The target is a Tat pathway signal sequence domain protein from Rhodobacterales.

Target sequence: MSVRIKPAQALGLVAALLAVTTPAFAQEEGAAPAAPSITVELNNTAQQGDACQLTFLLGHTLDDAIDALVLETVLLTTDGAVDRLTLFDMRDLPASRSRVRQFNVPNLSCASLGQVLINGVATCQGAGLSPAICAGALSLSTRTEIEVLG

Starting minibinder sequence: MEFTFKGKEFEAKVYIRRIRRKKDGKEYITVLFVFPSENMTEEEAKELLEELAKEVAKELGEEWELAEKEVFKLLKGYLLLLMFKKQ

Predicted complex (target, then binder):
């Protein structure tokens, strides 16, 4: 008899009866303590002559200031092509405060900008920080028609 | 997402977008593969792009035709772009 699956696979029956969800205990998997976050919002774009001015609103939930933050970005056109790779130096980010950072990207029509890919963190300095830690903490958003990826 | 290519393992972030191209008003699917590995050479990136183009074409089916492909050098690694148009 190759089928010795006894119906009292009591393990299976116990598991079913113990469909004990541990909602209160399973909330650990919900990770109620939100991971620290560094928020980066593309807030606005505005044509400034031959340059497209990008306005970012930044903040974070860390206890201490971020002393330096530099993002590697890829600008993509509305036609789906890569426009350029550029670095955005967000400078320092004080604890518990938002900062506005503006960048004039030369020789770029805002109308041609389709997406902004935050590819990674080139620099992240502060207490207990590294580029890898900060990259994992990024939370991206946009208030514009331009999608922010990353 | 992890890829094995010619016995080497590479990790990439993959971004898939359906866009409406401004110049012709048509819809395209773009697939971006970002390989941060400093061990990838330009030749490997180009070869991998060719293989990924074939694999993505299979997944999308005959409704979608490869229109563009390109390799871009990043600070670390490469970005591989595929663009498919709807037939």
């Amino acid at each position: 008899m190759s089928v010795r699956i006894k119906p009292a696979q009591a393990l299976g029956l116990v598991a079913a009866l113990l469909a004990v969800t541990t909602p209160a205990f399973a909330q650990e998997e919900g990770a109620a303590p939100a991971a620290p976050s560094i928020t980066v919002e593309l807030n606005n774009t505005a044509q400034q002559g031959d340059a497209c001015q990008l306005t970012f609103l930044l903040g974070h939930t860390l206890d201490d200031a971020i002393d330096a933050l530099v993002l590697e970005t890829v600008l993509l056109t509305t036609d789906g092509a890569v426009d350029r790779l550029t670095l955005f130096d967000m400078r320092d980010l004080p604890a518990s405060r938002s900062r506005v950072r503006q960048f004039n990207v030369p020789n770029l029509s805002c109308a041609s900008l389709g997406q902004v890919l935050i590819n990674g963190v080139a620099t992240c300095q502060g207490a207990g920080l590294s580029p890898a830690i900060c990259a994992g903490a990024l939370s991206l958003s946009t208030r514009t028609e331009i999608e922010v990826l990353g | 997402m992890e890829f094995t290519f010619k016995g080497k393992e590479f990790e990439a972030k993959v971004y898939i977008r359906r866009i409406r191209r401004k110049k012709d008003g048509k819809e395209y699917i773009t697939v971006l593969f970002v390989f941060p590995s400093e061990n990838m050479t330009e030749e490997e990136a180009k070869e991998l792009l060719e293989e990924l183009a074939k694999e993505v074409a299979k997944e999308l089916g005959e409704e979608w035709e490869l229109a563009e492909k390109e390799v871009f050098k990043l600070l670390k690694g490469y970005l591989l772009l595929l663009m498919f148009k709807k037939q």

All structures and effects on binding described here are computed rather than measured.

The first design, I19L/V34T, is placed well below the starting binder in predicted binding. Before I19->L/V34->T, binder I19 rests against target D79, and V34 grazes target L117 and N119. The mutant cannot be placed reliably on the target, so its contacts offer no explanation. The starting binder remains the current lead.

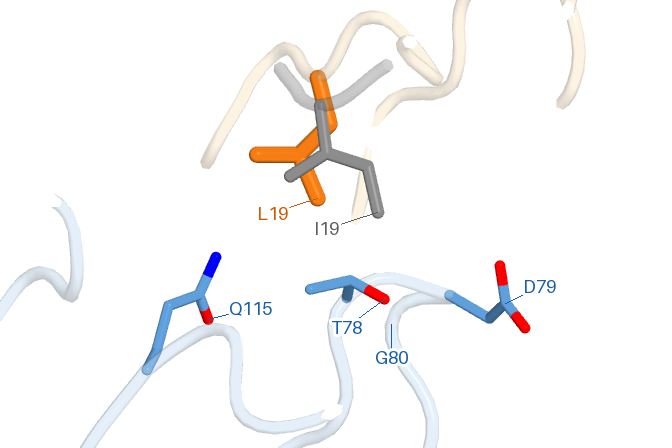
I19->L overlaid on the earlier pose near target T78, D79, G80 and Q115, with the old side chain gray, the new one orange and target residues blue. In every panel, a dashed line is a polar contact in that particular model; a bond that most other predictions lack is treated as absent in the text.

I16->P is predicted to be advantageous and is carried forward. The isoleucine, in the binder's second strand, has no stable partner, whereas proline lies against A16 and V20 of a target helix. Binder I29 also gains contact with target T21. The compact ring probably suits this small, nonpolar patch.

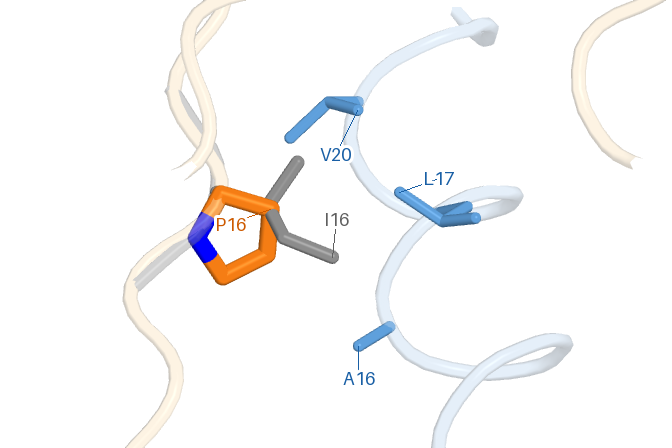
I16->P beside target A16, L17 and V20, with the old binder overlaid on the new pose.

With E2->Q/P16->L, computed binding goes down sharply. Glutamine keeps the backbone hydrogen bond to target Q9 but, being neutral, loses the salt bridge to target K6. Leucine retains proline's partners and adds target L17, while binder R21 loses its hydrogen bond to target D79. Either the missing charge or the added bulk could be responsible, and neither mutation is kept.

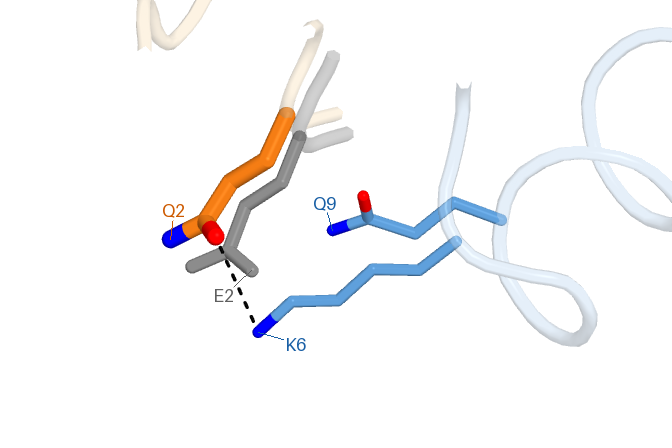
E2->Q with target K6 and Q9.

F5->H/E38->P is predicted to be tolerated, without displacing the current lead. Histidine meets target V3 as phenylalanine does, suggesting that either ring can serve at this site in the first strand. Binder position 38, in a loop, makes no lasting contact in either form.

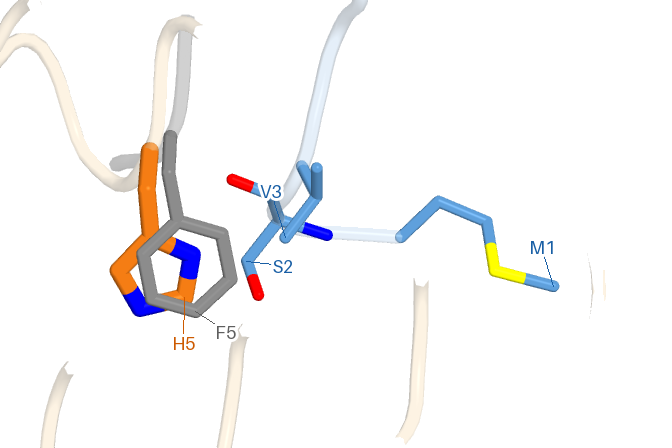
F5->H with target M1, S2 and V3.

Predicted binding is essentially unchanged by Q87->N, which is not adopted. Neither amide engages the target from the binder's C-terminus, and a lost contact between binder E51 and target S2 appears to matter little.

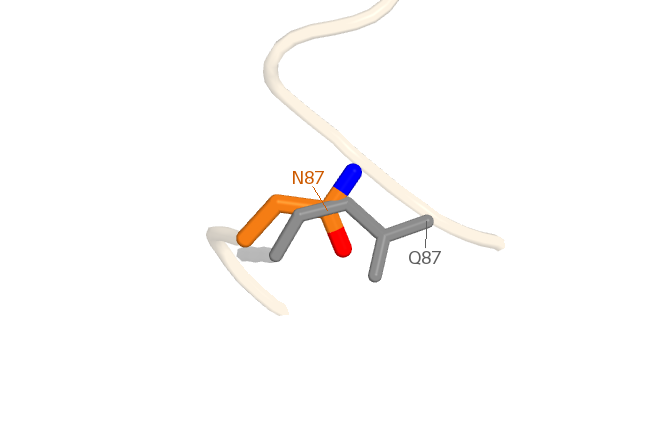
Q87->N, with no target residue near enough to be drawn.

The design carrying F72->H/L74->Q is less likely to bind, by the model, and is set aside. Histidine preserves the fourth strand's contact with target V82. Binder L74, in a loop, lightly brushes target E72, V74, L85 and N119, whereas glutamine forms a hydrogen bond to that asparagine. A new bond may not repay the cost of putting a polar group in partly nonpolar surroundings, although the two mutations are not separated here.

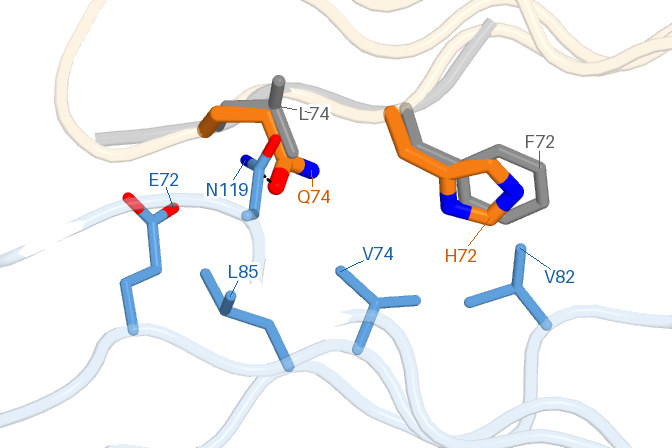
F72->H/L74->Q among target E72, V74, V82, L85 and N119.

K23->R/L32->F is predicted to be harmful, so the current lead stands. In a binder loop, arginine adds a salt bridge and a backbone hydrogen bond to target D79, which lysine only leans on. In the third strand, phenylalanine keeps leucine's contact with target L76. Binder Y15, however, loses target G150. The larger ring may disturb nearby packing, but the contacts give no clear explanation.

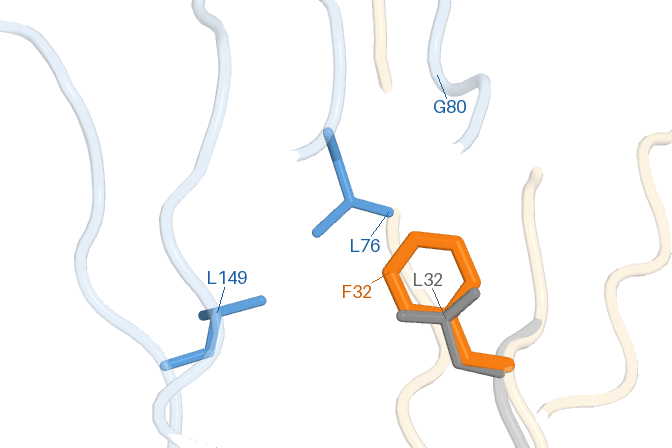
L32->F with target L76, G80 and L149.

For V34->N/E51->Y, predicted binding is weaker, and the pair is dropped. Asparagine only skims target N119. In the binder's helix, tyrosine exchanges glutamate's contacts with target S2 and V3 for one with I5, and elsewhere binder R18 loses its hold on target V20 and T21. These changes suggest that the target's N-terminal segment is less well seated.

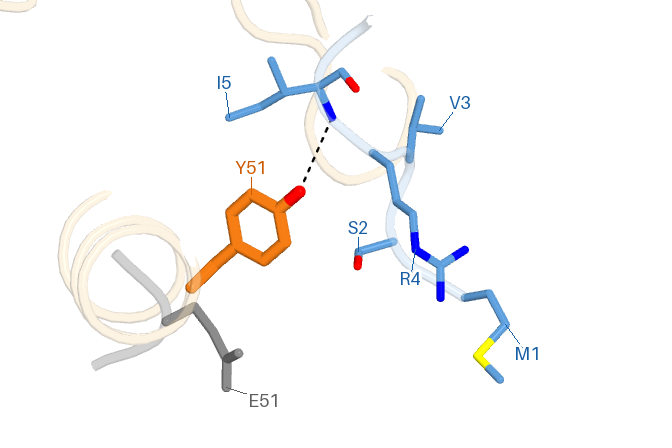
E51->Y alongside target residues M1 to I5.

E9->L/R21->K is predicted to be severely damaging and is discarded. Leucine cannot keep the salt bridge from binder E9 to target K6, and lysine reproduces neither arginine's packing against target D79 nor its hydrogen bond to that residue's backbone. The binder shifts, its E2 parting from target K6 and its M1 from target Q9 and L13. Polar anchors at opposite ends of the second strand may help fix the pose, though their separate contributions are unknown.

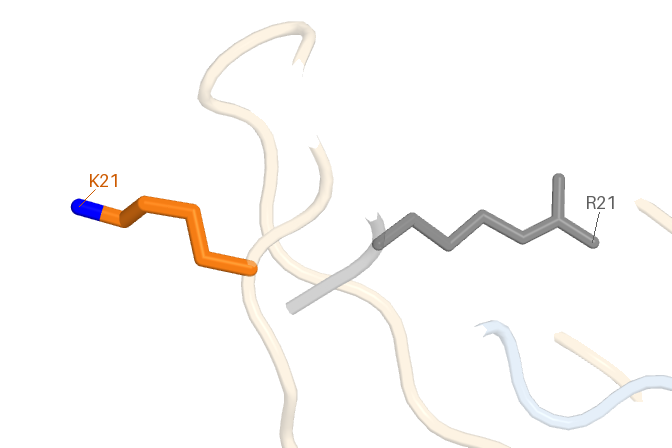
R21->K with the old binder overlaid on the new pose and no target residue within drawing range.

Computed binding falls steeply with L74->Y/M83->Q, leaving the current lead in place. Beforehand, binder L74 makes only glancing contacts, and M83, in the fifth strand, lies against target G80. No dependable arrangement emerges for the mutant, so crowding by tyrosine and a poor fit for polar glutamine both remain conjecture.

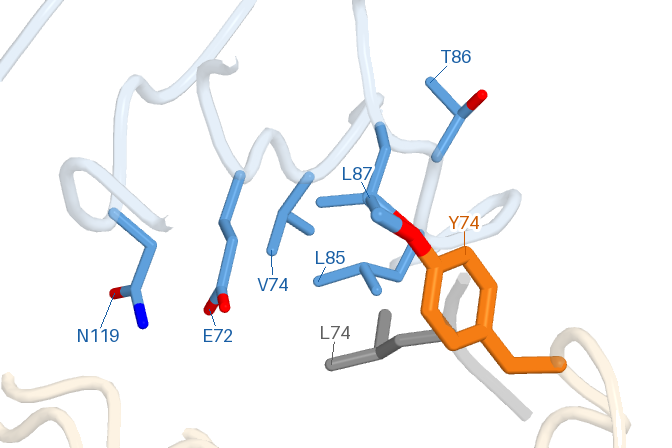
L74->Y with target E72, V74, L85, L87 and N119.

F72->H/M83->L is predicted to be helpful, and this design becomes the current lead. Histidine maintains the contact with target V82, while leucine gives up target G80 and just reaches D79. The gains lie nearby: binder E70 and L81 both meet target A81, and E70 forms a hydrogen bond to the backbone of target V82, although binder E2 loses its bond to target Q9. The binder's sheet may settle better against this target loop. Since F72->H also appears in a design with weaker predicted binding, the accompanying mutation seems to matter.

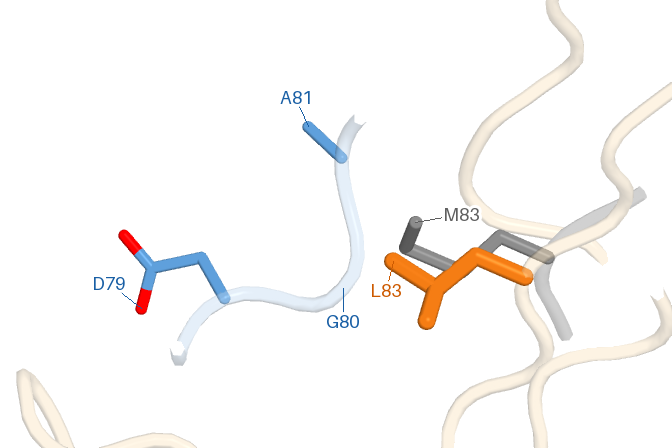
M83->L with target D79, G80 and A81.

R18->S makes the binder less likely to bind, by the model, and is not retained. Serine still touches target V20 from the second strand but lacks arginine's hydrogen bonds to the backbone of target V20 and T21. Binder K22 and K23 also lose target A111 and D79, respectively. One possible reading is that a small polar residue covers the target valine poorly or supports the strand less well.

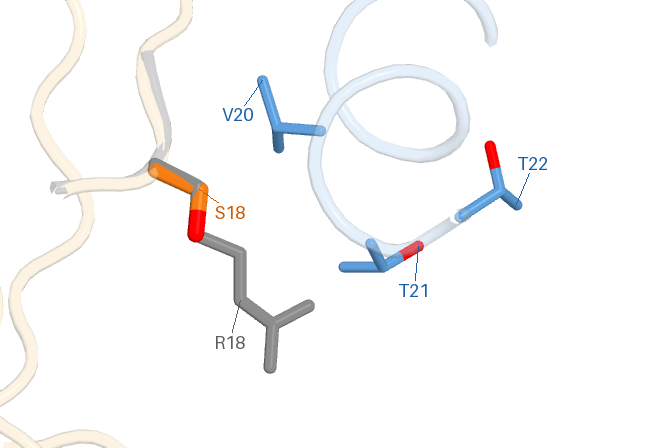
R18->S with target V20, T21 and T22.

L83->H is predicted to be harmless but offers no advantage, so leucine stays. A faint contact with target D79 gives way to equally faint ones with G80 and A81, and binder L81 moves from target A81 to V82. Both side chains appear to sit at the margin of the interface.

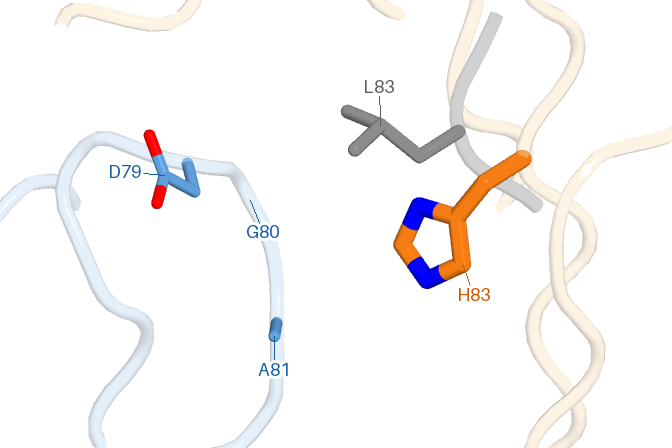
L83->H near target D79, G80 and A81.

With I19->L/T30->R, predicted binding is stronger, and both mutations join the current lead. Threonine in the third strand scarcely reaches target G80, whereas arginine lies along target L76 and G80 and forms a hydrogen bond to Q115. Binder R17 also gains contact with target Q115, while L19 only loosely touches the target loop from T78 to G80. Arginine's long aliphatic stem and polar tip plausibly suit this mixed surface, though its effect is not isolated. I19->L, shared with the first design, is evidently acceptable in this setting.

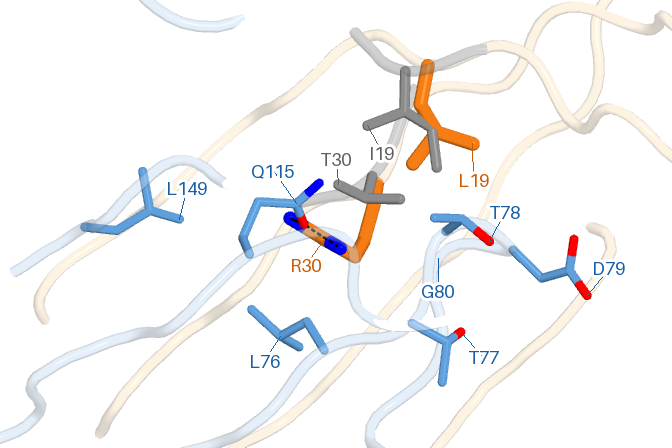
I19->L/T30->R with target L76, T78, D79, G80 and Q115.

Computed binding holds roughly steady with R18->P, and arginine is kept. Proline stays against target V20 without the hydrogen bonds to the target backbone, while binder K23 and L75 gain contacts with target D79 and L87, respectively. Serine lacks the same bonds, so their loss alone cannot explain its result. Proline may compensate through nonpolar packing or rigidity.

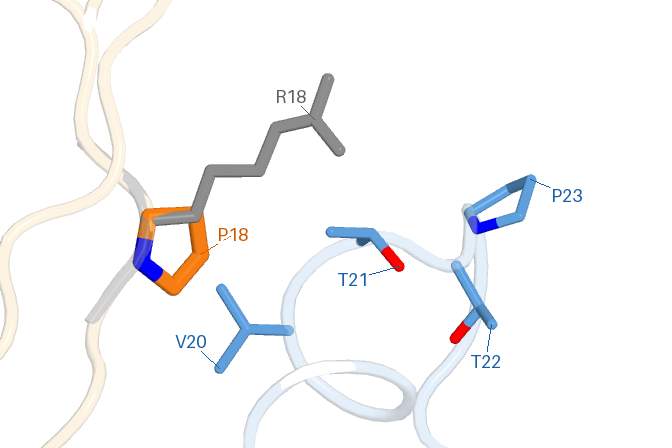
R18->P with target V20, T21, T22 and P23.

E2->D is predicted to be tolerated, and the current lead is unchanged. The shorter aspartate forms the backbone hydrogen bond to target Q9, as glutamate again does in this lead, but loses the packing against Q9 and the salt bridge to target K6. That bridge therefore seems dispensable here, at least while the negative charge remains.

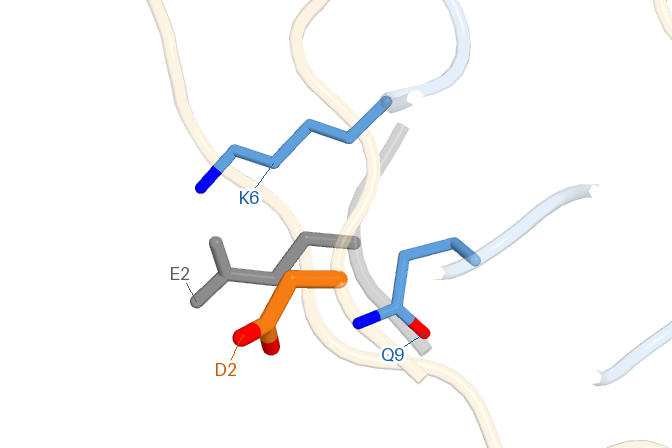
E2->D beside target K6 and Q9.

The best design overall carries I16->P/I19->L/T30->R/F72->H/M83->L. Its predicted binding is far stronger than that of the starting binder, and its interface is modelled with confidence.

Final sequence: MEFTFKGKEFEAKVYPRRLRRKKDGKEYIRVLFVFPSENMTEEEAKELLEELAKEVAKELGEEWELAEKEVHKLLKGYLLLLLFKKQ

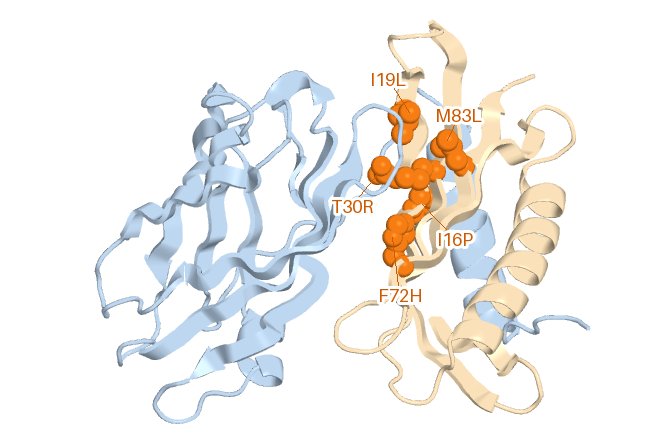
The final complex, with the target pale blue, the binder pale orange and side chains that differ from the start as orange spheres.

The predictions favor a binder that engages both the target's N-terminal segment and its sheet. Along that segment, binder residues 1 to 6 run beside the target chain, with rings at positions 3 and 5 covering target V3. Compact P16, the only mutation predicted to help on its own, fits target A16 and V20, and position 18 accepts arginine or proline better than serine. On the sheet, binder Y15, L32 and L79 supply hydrophobic contacts to target L117, L76 and V74, respectively. Arginines at binder positions 17, 21 and 30 reach target E147, the D79 backbone and Q115, while H72 and L81 line the target loop at V82 and A81.

The predictions disfavor designs that strip the polar anchors at binder positions 9 and 21, enlarge residues 16, 32 or 51, or put more polar residues in place of V34 or L74, although each of these cautions rests on paired mutations. Peripheral positions such as 38 and 87 appear permissive, and an added hydrogen bond or salt bridge is no guarantee of stronger computed binding.